# Recognition of a histidine kinase surface by an antibody Fv

The surface covered by this antibody Fv lies on a histidine kinase from Bacteroidota, of which the sequence below may be a single domain. It consists mainly of two helices and their adjoining loops, where charged side chains mingle with nonpolar patches and exposed backbone.

Target: MFNNYDFSGKKILIAEDERTNYLFLEALLKRTNAELIWAETGKSALEAVQKDASIDLILMDIKMPEMNGYEATHEIKKLRPNLPIIAQTAYALAGEKEKILGAGCDDYLSKPIMGKVLLEKIDHYINKK

Starting Fv: VH: QVQLQESGPGLVKPSETLSLTCTVSGFSIEYSQIHWVRQAPGKGLEWLGVIYYNGSKNYNTPFTSRLTISVDTSKNQFSLKLSSVTAADTAVYYCARAILNLLAHWGQGTLVTVSS VL: EIVLTQSPDFQSVTPKEKVTITCRASQSVGSNLHWYQQKPDQSPKLLIKHASTLQSGIPSRFSGSGSGTDFTLTINSLEAEDAATYYCQQNNSWPYTFGQGTKLEIK

All structures and binding effects described here come from computation rather than measurement. Numbering is sequential along each chain and follows no antibody scheme. Binder residues are marked heavy or light, and other numbered residues belong to the target.

Initially, heavy CDR1 lies against Tyr70 and Lys99, heavy CDR2 against His74 and Lys78, and heavy CDR3 along the stretch from Glu98 to Asp106. Light CDR3 covers the region from Lys77 to Asn82. Each variant is compared with the parent sequence, the best design at that point.

## Heavy p.Asn58Lys and light p.Ser93Glu

Relative to the parent sequence, heavy p.Asn58Lys with light p.Ser93Glu is predicted to favor complex formation. In heavy CDR2, the asparagine only grazes Lys78, whereas the longer lysine packs against it. Light position 93 stays at the margin of Pro81, while the backbone of light Asn92 gains a hydrogen bond to Asn82. Either mutation could be responsible, and both are carried forward.

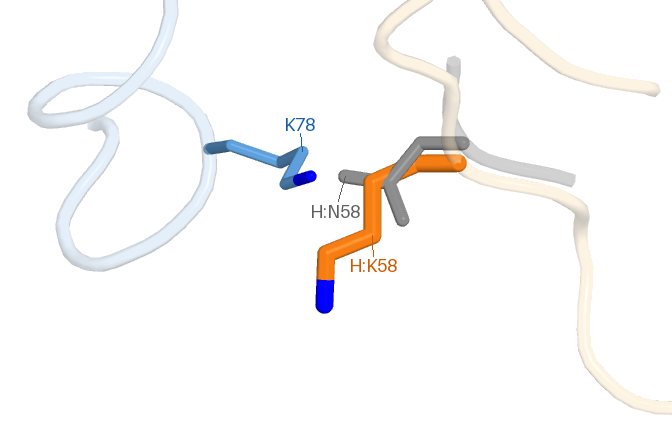
Heavy p.Asn58Lys beside Lys78, with the old side chain gray, the new one orange and the target blue. These views use one predicted model apiece and draw its polar contacts as dashes; the discussion ignores those that don't recur across predictions.

## Heavy p.Arg97Lys and light p.Gly30Leu

The computed annotation for heavy p.Arg97Lys with light p.Gly30Leu is strongly affinity-reducing. The lysine preserves the salt bridge from heavy CDR3 to Glu98. In light CDR1, glycine's backbone hydrogen bond with Lys129 gives way to leucine packing. Heavy-chain contacts with Asn68, His74 and Gly102 also disappear, suggesting a wider shift that cannot be assigned to either mutation.

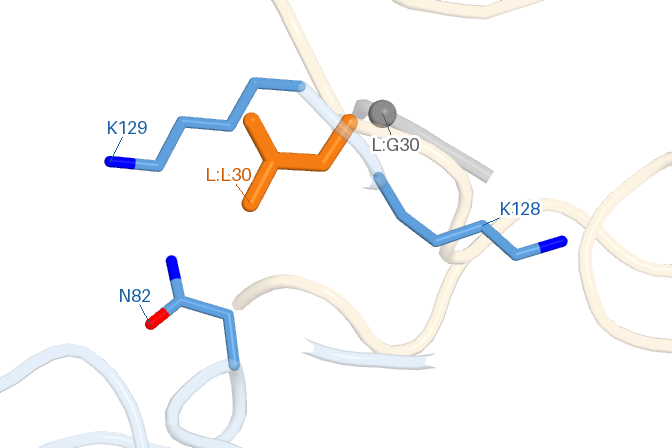
Light p.Gly30Leu with Asn82, Lys128 and Lys129.

## Heavy p.Glu30Asp and p.Tyr52Asn

If heavy p.Glu30Asp and p.Tyr52Asn are made, binding is expected to be far poorer. In the parent sequence, the glutamate lies against Lys99 and forms a salt bridge with it, while the tyrosine rests on His74. Both replacements are shorter and may fail to reach their partners, although the variant cannot be placed reliably on the target.

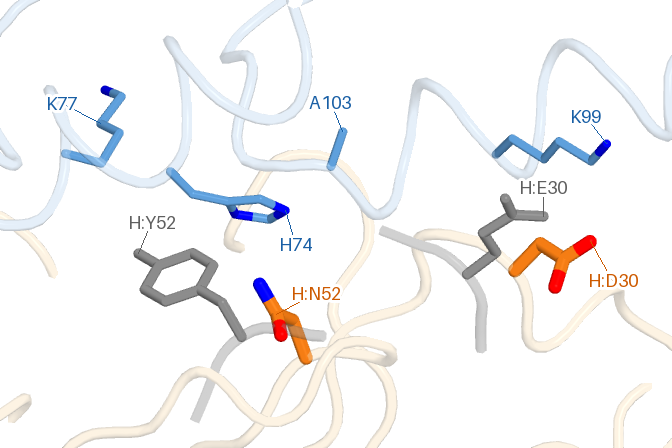
Heavy p.Tyr52Asn and p.Glu30Asp with His74, Lys77, Lys99 and Ala103.

## Light p.Glu93Val and p.Trp94Glu

Light p.Glu93Val with p.Trp94Glu is predicted to strongly disfavor complex formation. Light Glu93 makes little contact, but light Trp94 packs against Lys78 and Pro81 and hydrogen-bonds to the backbone of Lys77 and Lys78. No dependable structure emerges for the variant. Loss of the indole, which combines a broad face with a hydrogen-bond donor, is the likelier cause.

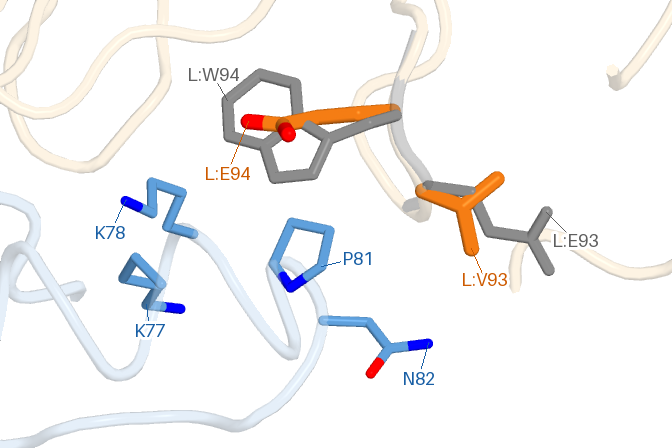
Light p.Trp94Glu and p.Glu93Val, overlaid on the parent pose, with Lys77, Lys78, Pro81 and Asn82.

## Light p.Asn92Gln and p.Trp94Val

Light p.Asn92Gln with p.Trp94Val is modelled as strongly affinity-reducing. Glutamine lengthens a residue that sits against Asn82, and valine, though hydrophobic, lacks the reach and the donor that the indole offers near Lys77 and Lys78. The new contacts are uncertain. Suspicion again falls on losing light Trp94, but neither variant isolates that change.

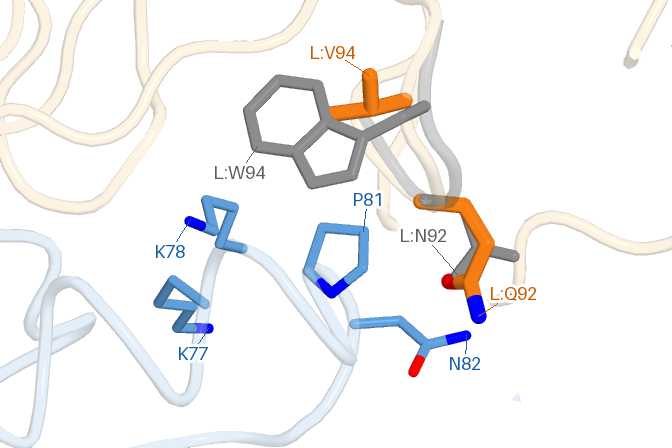
Light p.Trp94Val and p.Asn92Gln, overlaid on the parent pose, with Lys77, Lys78, Pro81 and Asn82.

## Heavy p.Ser28Asp and p.Ser32Phe

With heavy p.Ser28Asp and p.Ser32Phe, predicted binding is much poorer. Both CDR1 serines are peripheral to the interface. The aspartate now lies against the similarly charged Glu98, while the phenylalanine merely skims Gly102. Despite gains elsewhere at His74 and Asn82, heavy Glu30 loses its packing and salt bridge with Lys99, and heavy Tyr31 its hydrogen bond to Asn68. The added charge or bulk may displace the loop.

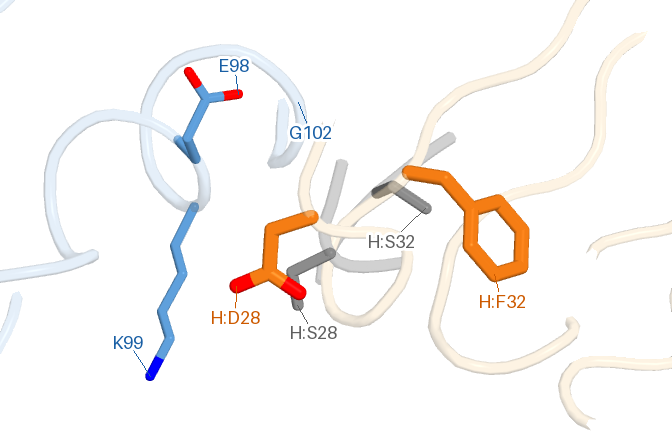
Heavy p.Ser32Phe and p.Ser28Asp with Glu98, Lys99 and Gly102.

## Heavy p.Tyr52Trp

Relative to the parent sequence, heavy p.Tyr52Trp seems to leave modelled complex formation essentially unaffected. The larger ring keeps the packing on His74 and extends to Lys78, but heavy Asn54 loses a hydrogen bond to Glu75. Gain and loss may cancel, and the parent sequence stands.

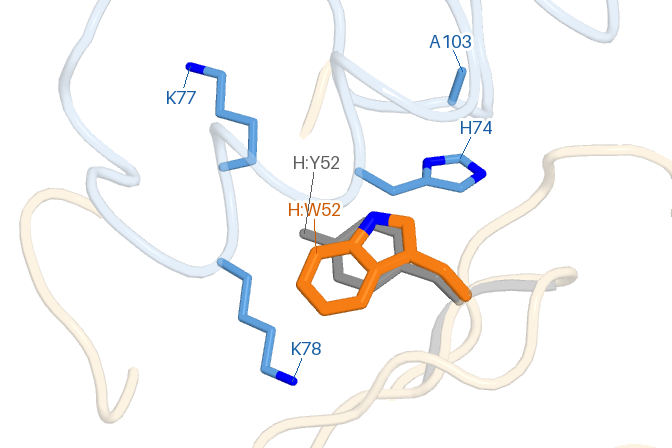
Heavy p.Tyr52Trp with His74, Lys77, Lys78 and Ala103.

## Heavy p.Gln33Arg

The predicted annotation for heavy p.Gln33Arg is strongly affinity-reducing. The CDR1 glutamine hydrogen-bonds to the backbone of Gly102, whereas the arginine variant has no trustworthy binding geometry. A longer, charged side chain may be hard to accommodate so close to the target's main chain.

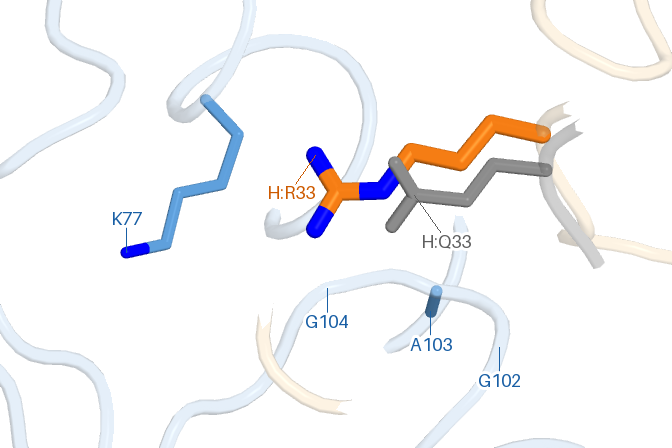
Heavy p.Gln33Arg with Lys77, Gly102, Ala103 and Gly104.

## Heavy p.Tyr52Trp and p.Lys57Thr

If heavy p.Tyr52Trp and p.Lys57Thr are made, binding is expected to be comparable. Tryptophan again spans His74 and Lys78, and heavy position 57 hardly meets Lys78 with either side chain. Heavy Gln33 loses both hydrogen bonds to Gly102, which suggests that they are dispensable in this setting. Neither mutation is retained.

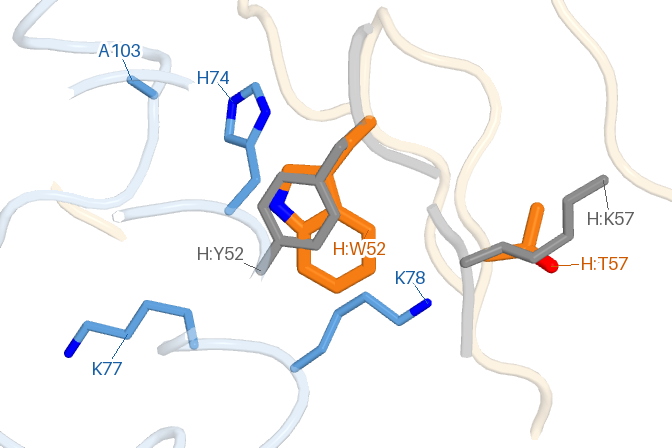
Heavy p.Tyr52Trp and p.Lys57Thr with His74, Lys77, Lys78 and Ala103.

## Heavy p.Arg97Glu and p.Asn101Gln

Heavy p.Arg97Glu with p.Asn101Gln is computed to strongly disfavor complex formation. The first mutation puts an acid where arginine pairs with Glu98. The second lengthens an amide that hydrogen-bonds to Asp106 and the Gly104 backbone. Repulsion and disturbed bonding geometry are both plausible, but the modelled complex is too uncertain to show either.

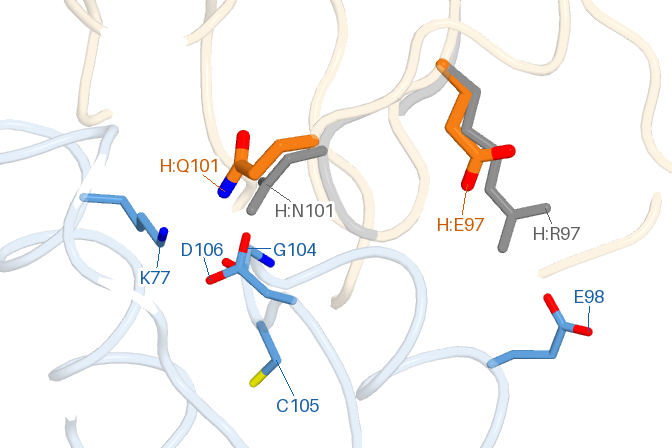
Heavy p.Asn101Gln and p.Arg97Glu, overlaid on the parent pose, with Glu98, Gly104, Cys105 and Asp106.

## Heavy p.Tyr31Phe and p.Tyr52Ala

Heavy p.Tyr31Phe with p.Tyr52Ala is predicted to be sharply affinity-reducing. Lacking the hydroxyl, phenylalanine loses the hydrogen bond to Asn68, though it stays against Tyr70 and Lys99 and adds contacts with His74 and Ala103. Alanine all but leaves His74, and heavy Asn54 loses its hold on His74 and Glu75. The missing CDR2 ring is a likely cause, although the two mutations are not separated.

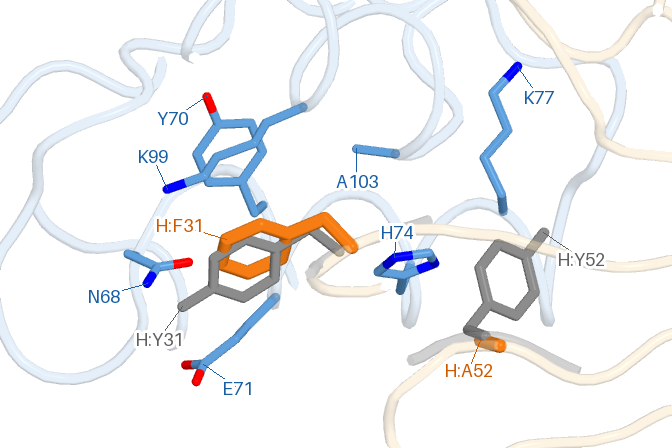
Heavy p.Tyr31Phe and p.Tyr52Ala with Asn68, Tyr70, His74, Lys99 and Ala103.

## Heavy p.Asn54Asp

With heavy p.Asn54Asp, binding is expected to be far poorer. Aspartate still packs against His74 and adds a hydrogen bond to it, but a negative charge now sits beside Glu75, the asparagine's former bonding partner. Heavy Ser56 also loses its bond to Glu75, and heavy CDR1 sheds contacts with Lys99 and Gly102. In this parent sequence, those costs appear to outweigh the gain.

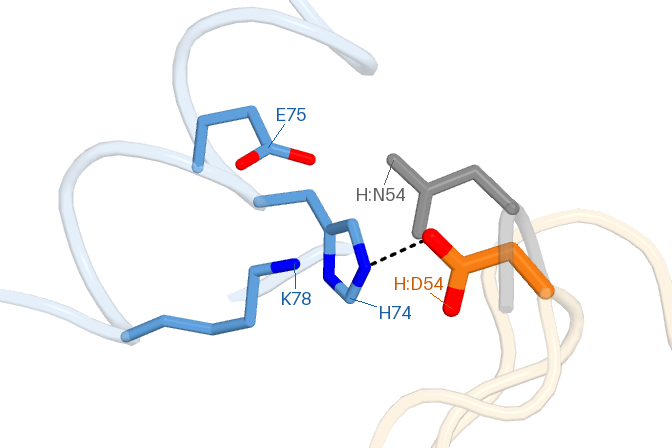
Heavy p.Asn54Asp with His74, Glu75 and Lys78.

## Heavy p.Ile99Val and light p.Asn91Tyr

Relative to the parent sequence, heavy p.Ile99Val with light p.Asn91Tyr is predicted to greatly disfavor complex formation. The smaller valine still meets Leu101, while the tyrosine only brushes Pro81, as the asparagine does, along with Asn82 and Asp106. Elsewhere, hydrogen bonds to Glu75 and Gly102 vanish and one to Ala103 appears. Contacts at the two mutated CDR3 sites do not explain so large a decline.

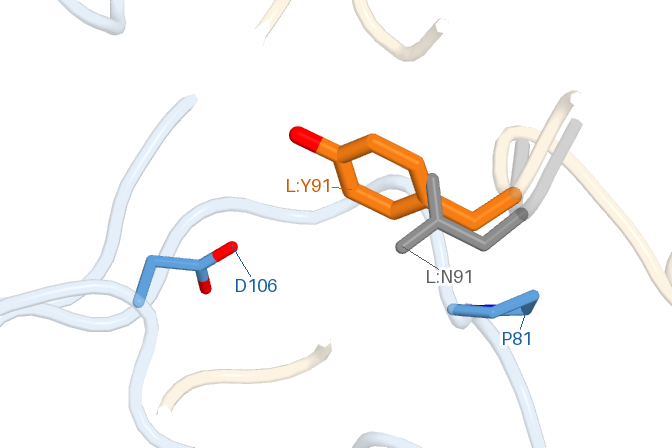
Light p.Asn91Tyr with Pro81 and Asp106.

## Heavy p.Tyr52Leu

The computed annotation for heavy p.Tyr52Leu is strongly affinity-reducing. Leucine replaces the ring lying on His74, and the variant finds no convincing placement. Because this mutation stands alone, it suggests that hydrophobicity is insufficient here and that the histidine prefers a flat aromatic partner.

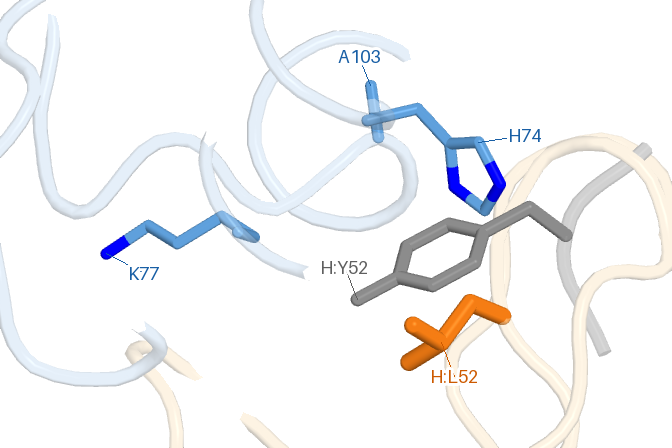
Heavy p.Tyr52Leu with His74, Lys77 and Ala103.

## Heavy p.Tyr52Trp and p.Asn54Asp

If heavy p.Tyr52Trp and p.Asn54Asp are made together, binding is predicted to be better. Tryptophan extends the packing from His74 to Lys78, and aspartate hydrogen-bonds to His74 instead of Glu75, whose like charge remains close. Heavy Tyr53 now meets His74, heavy Tyr31 meets Ala103, and heavy Arg97 bonds to the Glu98 backbone. Heavy Gln33 loses its bonds to Gly102, and heavy Glu30 its packing on Lys99.

Singly, the tryptophan is about neutral and the aspartate very unfavorable, so their effects are not additive. Fuller enclosure of His74 may make the nearby repulsion affordable. Both mutations enter the parent sequence.

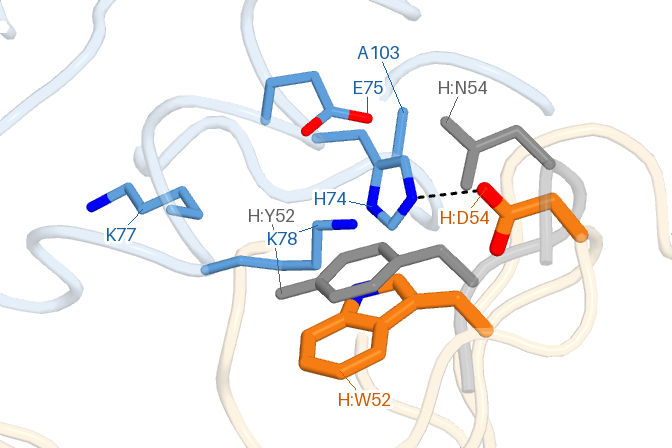
Heavy p.Tyr52Trp and p.Asn54Asp with His74, Glu75, Lys77 and Lys78.

## Heavy p.Tyr31Trp

Heavy p.Tyr31Trp seems to leave predicted complex formation about the same. Tryptophan keeps the packing on Tyr70, Lys99 and Ala103 and adds Glu71 and His74, but forfeits the hydrogen bond to Asn68. Broader contact apparently balances the polar loss, and the tyrosine stays.

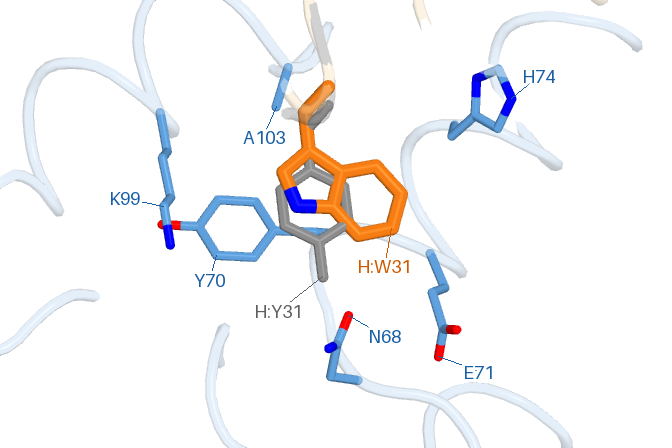
Heavy p.Tyr31Trp with Asn68, Tyr70, Glu71, His74, Lys99 and Ala103.

## Heavy p.Ala98Val

Heavy p.Ala98Val is modelled as affinity-enhancing. The CDR3 alanine scarcely reaches Leu101 and Gly102, whereas valine packs against Gly102, probably filling space left by glycine's lack of a side chain. Heavy Tyr31 trades Ala103 for Glu71, heavy Trp52 gains a hydrogen bond to His74, and heavy Leu100 reaches Asp107, though heavy Asn101 loses its bond to Gly104. The mutation is kept.

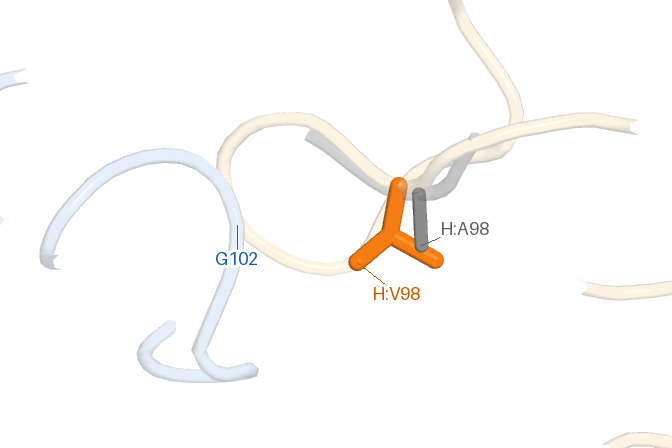
Heavy p.Ala98Val with Gly102.

## The resulting Fv and the target's preferences

The best design carries heavy p.Tyr52Trp, p.Asn54Asp, p.Asn58Lys and p.Ala98Val, with light p.Ser93Glu. It is predicted to bind far better than the starting Fv, and its interface is modelled with confidence.

Final Fv: VH: QVQLQESGPGLVKPSETLSLTCTVSGFSIEYSQIHWVRQAPGKGLEWLGVIWYDGSKKYNTPFTSRLTISVDTSKNQFSLKLSSVTAADTAVYYCARVILNLLAHWGQGTLVTVSS VL: EIVLTQSPDFQSVTPKEKVTITCRASQSVGSNLHWYQQKPDQSPKLLIKHASTLQSGIPSRFSGSGSGTDFTLTINSLEAEDAATYYCQQNNEWPYTFGQGTKLEIK

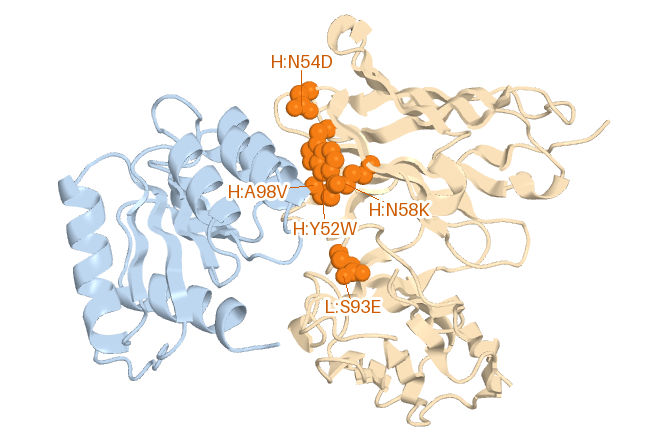
The final complex, with the target pale blue, the binder pale orange and side chains that differ from the start as orange spheres.

The predictions favor aromatic side chains at three sites: heavy 52 against His74, heavy 31 against Tyr70 and Lys99, and probably light 94, as tryptophan, beside Pro81. In heavy CDR3 they favor valine at 98 over Gly102. They are also consistent with keeping heavy Arg97 opposite Glu98, heavy Ile99 and heavy Leu100 on Leu101, and heavy Asn101 at Asp106, along with the salt bridge from heavy Glu30 to Lys99.

They argue against small or aliphatic residues at heavy 52 and arginine at heavy 33. Less certainly, since the evidence comes from paired mutations, they discourage acids near Glu98 and added bulk at heavy 32, light 30 or light 91. Aspartate at heavy 54, next to Glu75, is favored only in the company of heavy Trp52, so the residues surrounding His74 are best chosen together.